# Designing a minibinder against a C-type lysozyme inhibitor domain protein

The target was a C-type lysozyme inhibitor domain-containing protein from Alphaproteobacteria, and the binder was a helical miniprotein of 65 residues.

Target sequence: MSGFAAVALMLGLGLPAAANAEGARIVFDCTGADGTITRFVVAPVETDATGKGPIRVIFSGKTYDGVAASNRGPFQFGTEAEHFALLIEGEADGGGLKAQLHHATATASTLTPFTCETDI

Starting binder: MAIEVLKTLLEKYKEREDIKKLFEAMAEYGDDKEQLRYFLRGLYLSARADGAEDFAEAVRKILKE

The site was a set of target strands and adjoining loops, running mainly from Asp65 to Leu111. The binder met it with helices 2 and 3 and the loop between them. Every structure and binding effect described here is a computational prediction, and none was measured. Each step changed the incumbent, meaning the best design so far, and was compared with it.

## 1. Q35E

Think of Q35E as a neutral change for predicted binding. On binder helix 3, Gln35 had packed against target Val67 and Ala69 and hydrogen-bonded to the Ala68 backbone. Glutamate kept the packing, lost that bond and paired with target Lys52, which gave up its salt bridge to binder Asp32. One ion pair seemingly just replaced another, and the incumbent stayed.

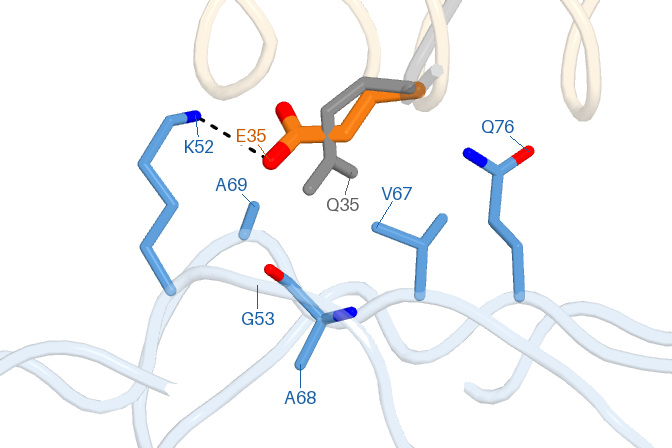
Q35E near target Lys52, Val67 and Ala69, with the old side chain gray, the new one orange and target residues blue. Dashes in these pictures mark polar contacts in a single prediction; a bond that most other predictions lack is treated as absent in the text.

## 2. K21H/R41D

The K21H/R41D variant was predicted to lose affinity and was dropped. On helix 2, histidine gained packing against target Leu87, Gln100 and His102 but lacked Lys21's salt bridge to Glu89. On helix 3, Asp41 lost arginine's contacts with target Thr79 and Glu80. Both changes removed positive charge near a target glutamate, so either could have contributed.

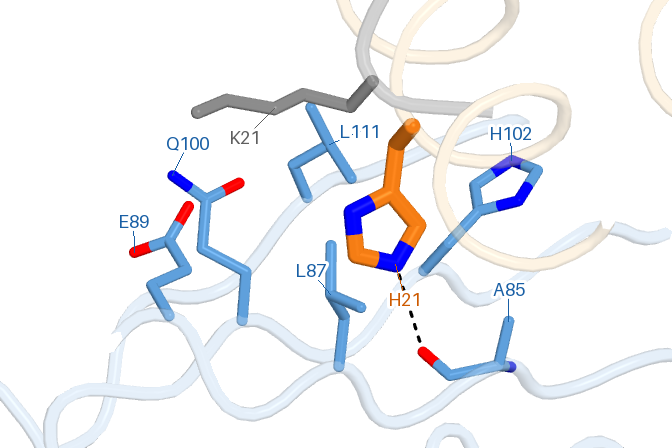
K21H among target Leu87, Glu89, Gln100, His102 and Leu111.

## 3. K21P/L45F

With K21P/L45F, the model suggested, the binder may well bind just as before. Pro21 still touched target Leu111 but made no salt bridge. Phe45, on helix 3, kept leucine's contacts with target Ala81 to His83, Ala104 and Thr105, losing Ala106. The Lys21 ion pair thus looked dispensable, though the pair of changes earned no place in the incumbent.

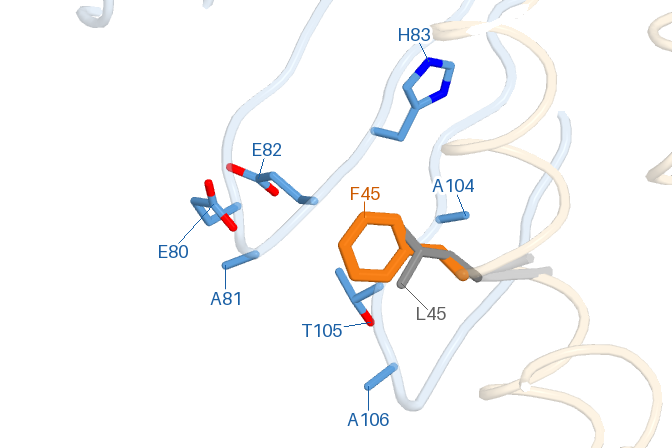
L45F beside target Ala81, Glu82, His83, Ala104 and Thr105.

## 4. G42D

With G42D in place, the modelled binder appeared to match the incumbent. Gly42, on helix 3, had only grazed the target, whereas aspartate hydrogen-bonded to target His83 and His102. Meanwhile binder Lys21, Leu22 and Glu28 lost packing. Those losses, or the cost of stripping water from a carboxylate, may have cancelled the new bonds. Glycine stayed.

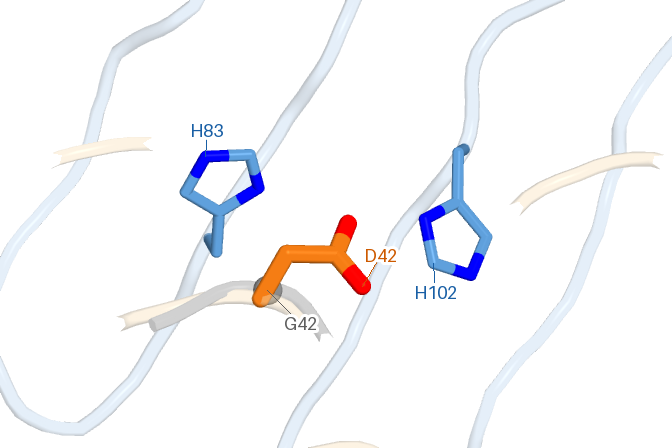
G42D with target His83 and His102.

## 5. L22T/G42V

With L22T/G42V in place, predicted binding stayed level. Thr22, on helix 2, kept leucine's packing on target His102 and added a hydrogen bond to it, while Val42 rested against His83 and His102. There was evidently room for a small side chain at 42, but the added contacts brought no net gain, and neither change was kept.

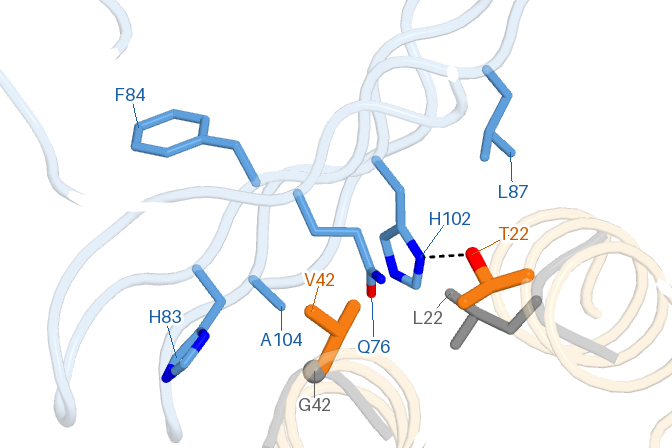
G42V and L22T near target His83, Leu87 and His102.

## 6. L45V/S46F

Think of L45V/S46F as a downgrade to predicted binding. The shorter Val45 reached only target Ala104 and Thr105, letting go of Ala81 to His83 and Ala106. Phe46 touched target Ser109 but could not reproduce serine's hydrogen bonds to it and to His102. Lost reach and lost polar pairing were both plausible causes, and the variant was discarded.

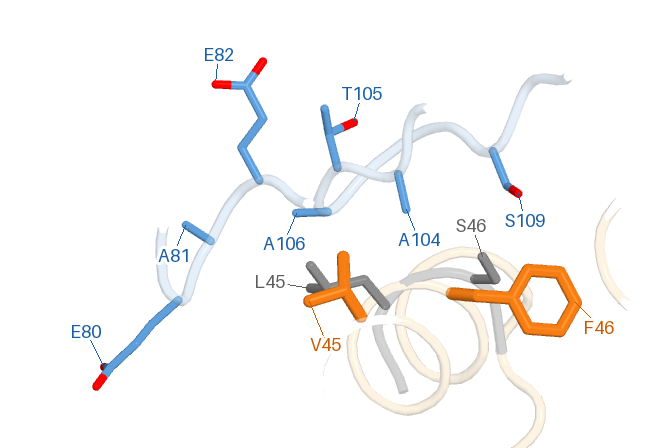
L45V and S46F near target Ala81, Ala104, Thr105 and Ser109.

## 7. Y38N/G42L

The Y38N/G42L variant was predicted to lose a great deal of affinity and was set aside. Tyr38, on helix 3, had lain across target Asp65, Gly66, Val67, Gln76 and Phe77. The variant could not be placed reliably on the target, so its contacts were unknown. Removing the broad ring may have cost an anchor, or leucine may have crowded position 42.

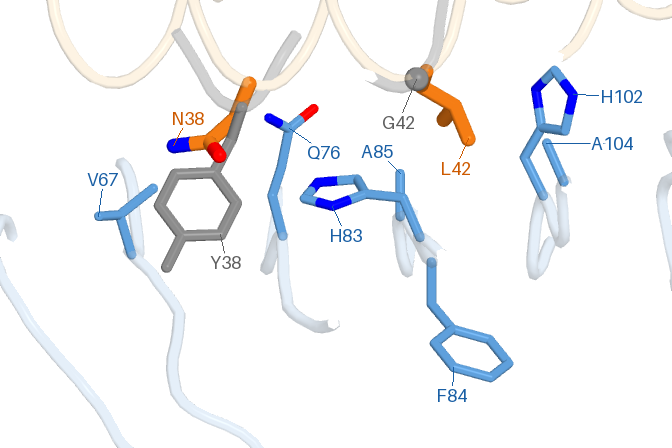
Y38N and G42L, with target Val67, Gln76, His83 and His102.

## 8. Y38A/G42N

With Y38A/G42N, the binder may well bind far less avidly, according to the prediction. Ala38 retained only target Gln76 from the tyrosine's patch. Asn42 packed on target His83 and hydrogen-bonded to His102, much like the tolerated aspartate in step 4. That comparison pointed to the missing ring as the likelier cause, without isolating it. The incumbent stood.

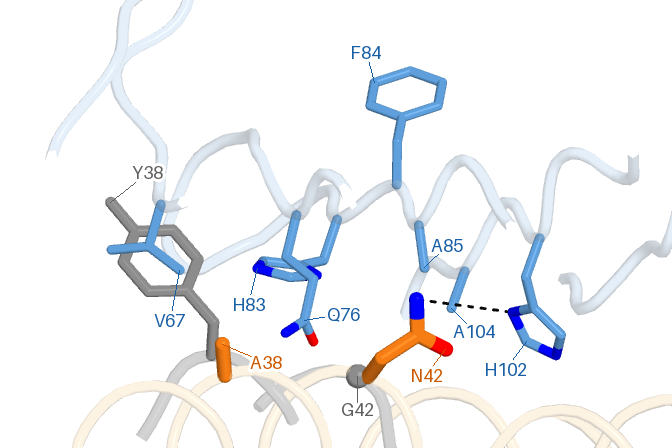
Y38A and G42N near target Val67, Gln76, His83 and His102.

## 9. E28Y/A49S

With E28Y/A49S in place, the binder appeared to equal the incumbent in computed affinity. Tyr28, on helix 2, touched target Pro74 as glutamate had. Ser49, on helix 3, preserved alanine's packing on target Thr107 and Ala108 and its backbone-to-backbone hydrogen bond with Ala106. Neither side chain found a new partner, and neither was retained.

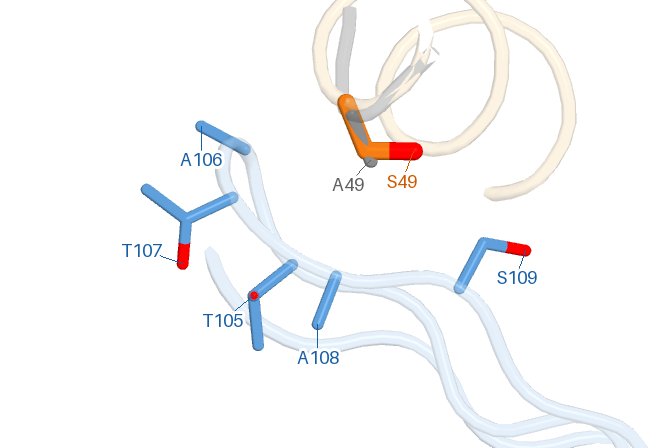
A49S beside target Ala106, Thr107 and Ala108.

## 10. S46D

With S46D in place, computed binding held steady. Aspartate hydrogen-bonded to target His102 and Ser109, just as serine had, although binder Asp18 lost its own bond to Ser109. Either small polar side chain seemed able to satisfy these partners, with no net benefit from charge. Serine remained.

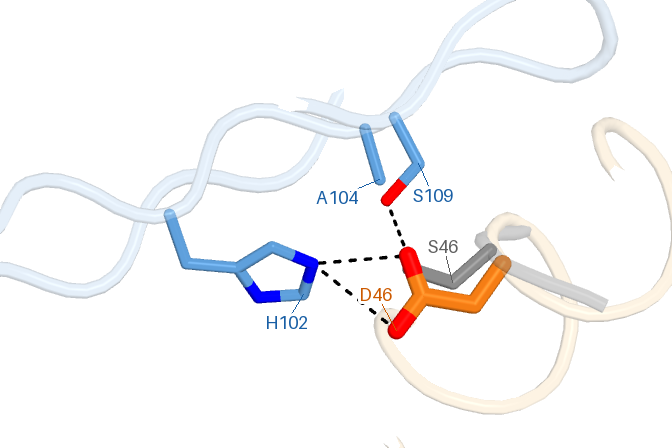
S46D with target His102, Ala104 and Ser109.

## 11. A25W/L36K

Think of A25W/L36K as a large upgrade to predicted binding. Ala25, on helix 2, had scarcely reached target Pro74 and Leu87. Tryptophan spread over Ala85, Leu87, Gln100 and His102, and binder Leu22, Tyr29 and Phe39 gained packing too, although the Lys21 salt bridge was lost.

Position 36, on helix 3, made no stable target contact as either leucine or lysine. The indole filling an underused, partly hydrophobic space was therefore the likelier explanation, but an indirect contribution from Lys36 could not be excluded. Both changes entered the new incumbent.

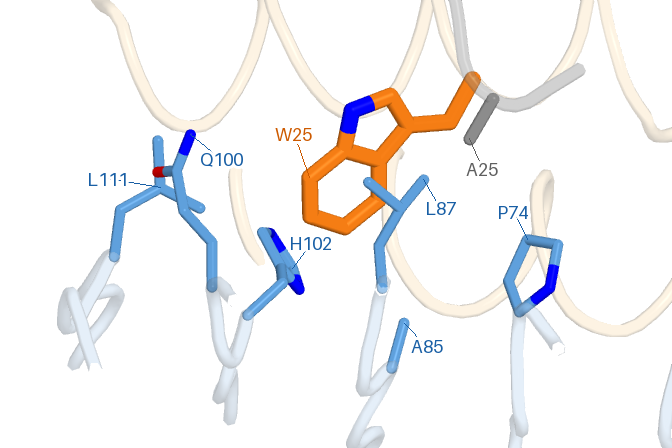
A25W against target Ala85, Leu87, Gln100 and His102.

## 12. L45Q

The L45Q variant was expected to keep the incumbent's affinity. Glutamine still packed on target Ala81, Ala104 and Thr105, and traded other packing for hydrogen bonds to the backbone of Glu80 and Ala106. Together with the phenylalanine and valine variants, this suggested that reach mattered more here than hydrophobicity. Leucine stayed.

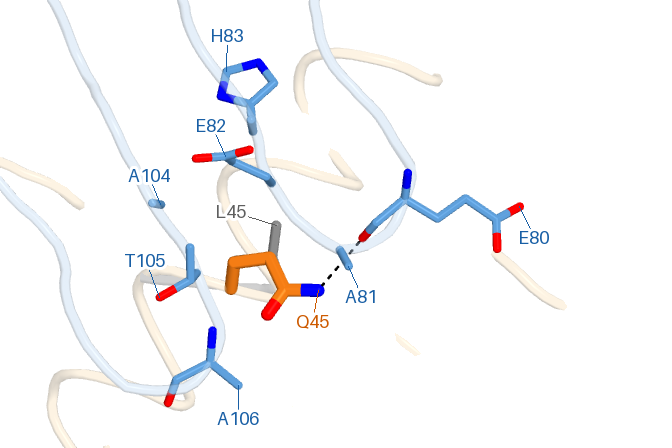
L45Q among target Glu80, Ala81, Ala104, Thr105 and Ala106.

## 13. F39L

With F39L, the modelled binder may well bind much less avidly. Like phenylalanine, Leu39 on helix 3 packed on target Gln76 and bonded to it through the backbone, so its own contacts did not explain the drop. On helix 2, however, Leu22, Trp25 and Tyr29 lost contact with target His83, Gln100 and Leu87, respectively. The ring may have been supporting those neighbours, and it was kept.

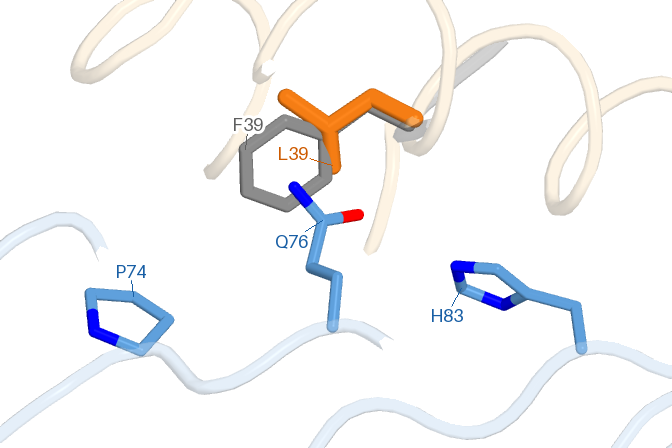
F39L near target Pro74, Gln76 and His83.

## 14. W25A/Y29F

With W25A/Y29F in place, the binder appeared to fall far short of the incumbent's predicted affinity. Ala25 touched only target Pro74, vacating the tryptophan's patch. Phe29, also on helix 2, kept Pro74 but exchanged Leu87 for Gln76. Lys36 was still present, which strengthened the case for Trp25, though the missing tyrosine hydroxyl could also have mattered. Neither change was adopted.

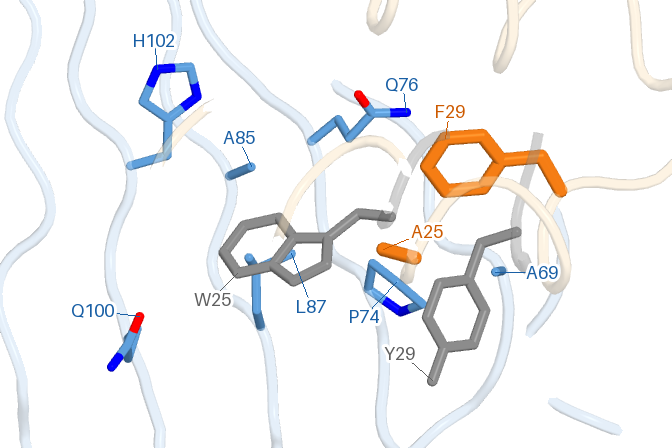
Y29F and W25A near target Pro74, Gln76, Leu87 and His102.

## 15. F39I

With F39I in place, predicted binding fell steeply. Isoleucine kept the backbone hydrogen bond to target Gln76 but no longer packed against it. As in step 13, binder Leu22 lost target His83 and Trp25 lost Gln100. Two aliphatic replacements had now fared poorly, suggesting that the size or flat shape of the ring mattered beyond hydrophobicity. Phe39 stayed.

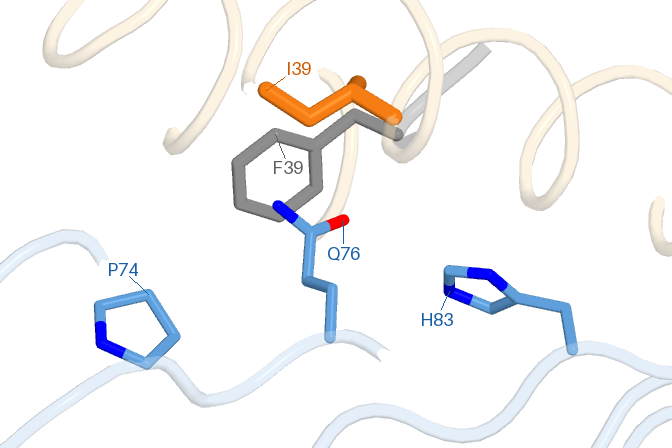
F39I near target Pro74, Gln76 and His83.

## 16. D32S/Y38F

Think of D32S/Y38F as neutral for modelled binding. Ser32, in the binder's loop, gave up the salt bridge to target Lys52. Phe38 reproduced the tyrosine's packing on target Gly66, Val67, Gln76 and Phe77 and its backbone bond to His83. Neither the ion pair nor the hydroxyl seemed essential, and the incumbent was unchanged.

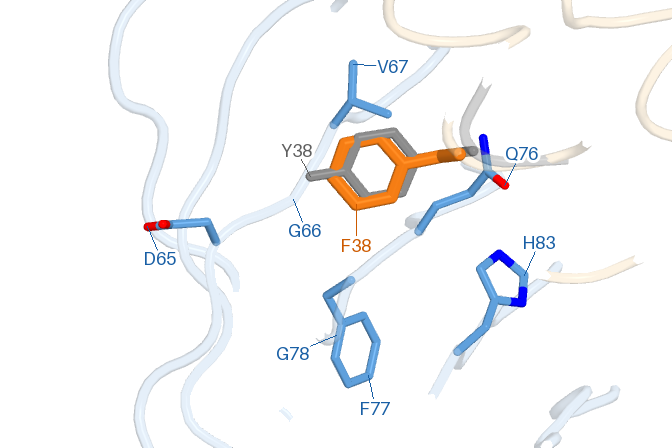
Y38F against target Gly66, Val67, Gln76 and Phe77.

## 17. L22H/A49Q

The L22H/A49Q variant was predicted to lose much of its affinity and was not kept. His22 added hydrogen bonds to target His83 and His102, where leucine had only packed. Gln49 replaced alanine's backbone-to-backbone bond with side-chain bonds to the backbone of target Thr105, Ala106 and Ala108. Binder Trp25 lost Ala85 and Gln100. The new polar groups may have shifted the fit or paid too much to shed water, but their effects could not be separated.

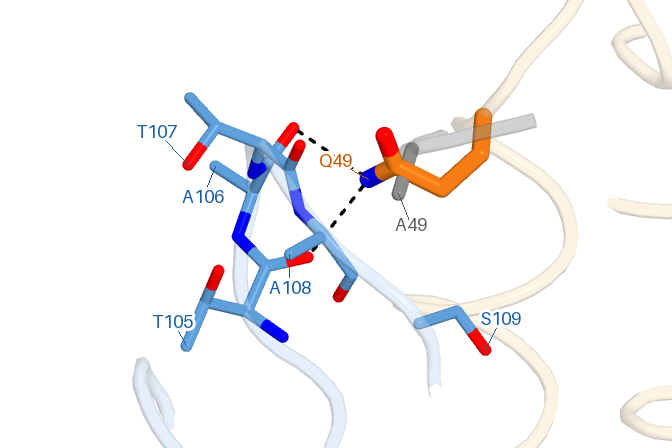
A49Q beside target Thr105, Ala106, Thr107 and Ala108.

## 18. Q35M

With Q35M, the binder may well bind more avidly, the prediction indicated. Methionine gave up glutamine's hydrogen bond to the target Ala68 backbone but extended the packing from Val67 and Ala69 to Ala68, Pro74 and Gln76. A flexible nonpolar chain probably suited this largely hydrophobic patch better than an amide or step 1's carboxylate.

Binder Trp25 also shifted toward target Pro74 and away from Ala85, Gln100 and His102, while Lys21 regained Glu89 and bonded to Gln100. This variant became the incumbent.

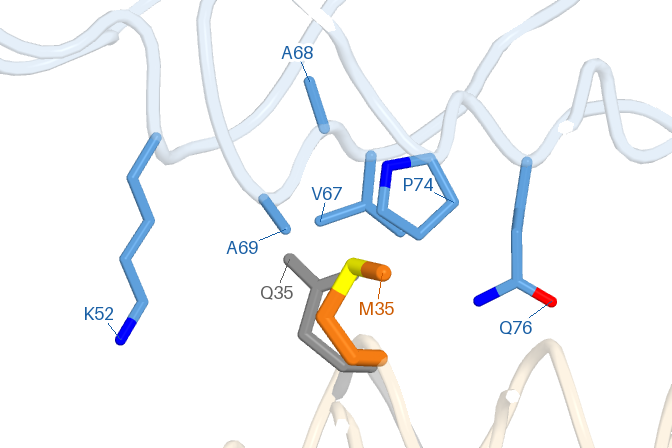
Q35M against target Val67, Ala68, Ala69, Pro74 and Gln76.

## What the target wants from a binder

The best design overall carried A25W, Q35M and L36K. It was predicted to bind far better than the start, with a confidently modelled interface.

Final binder: MAIEVLKTLLEKYKEREDIKKLFEWMAEYGDDKEMKRYFLRGLYLSARADGAEDFAEAVRKILKE

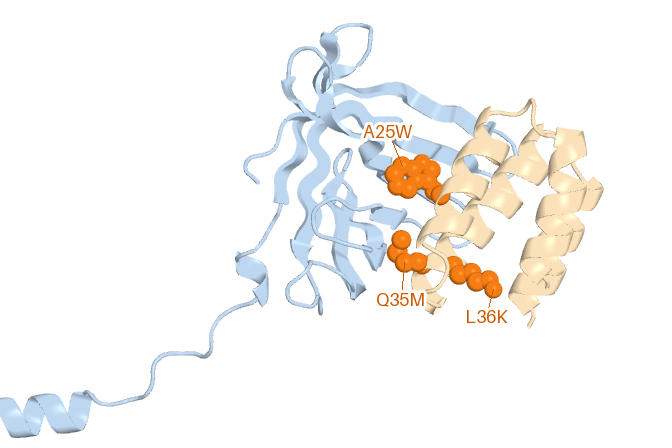
The final complex, with the target pale blue, the binder pale orange and side chains that differ from the start as orange spheres.

The predictions favor aromatic and nonpolar packing across the target's strands. That means a large ring at binder position 25, where tryptophan finally lay on target Pro74 and Leu87 to Glu89, and methionine at 35, over Val67 to Ala69. They also favor tyrosine or phenylalanine at 38, against target Val67 and Phe77, and phenylalanine at 39, beside Gln76.

Farther along helix 3, they favor a side chain at 45 long enough to span the target's Ala81 and Thr105 regions. Position 46 appears to suit serine or aspartate facing target His102 and Ser109, and position 49 a small residue that keeps the backbone bond to Ala106. Glycine suffices at 42.

The predictions argue against aliphatic replacements at 39 and, less directly because those changes came in pairs, against shrinking 25, 38 or 45 or enlarging 46 or 49. Individual salt bridges from binder positions 21 and 32 looked expendable, and extra hydrogen bonds to the target's histidines never came with a predicted gain.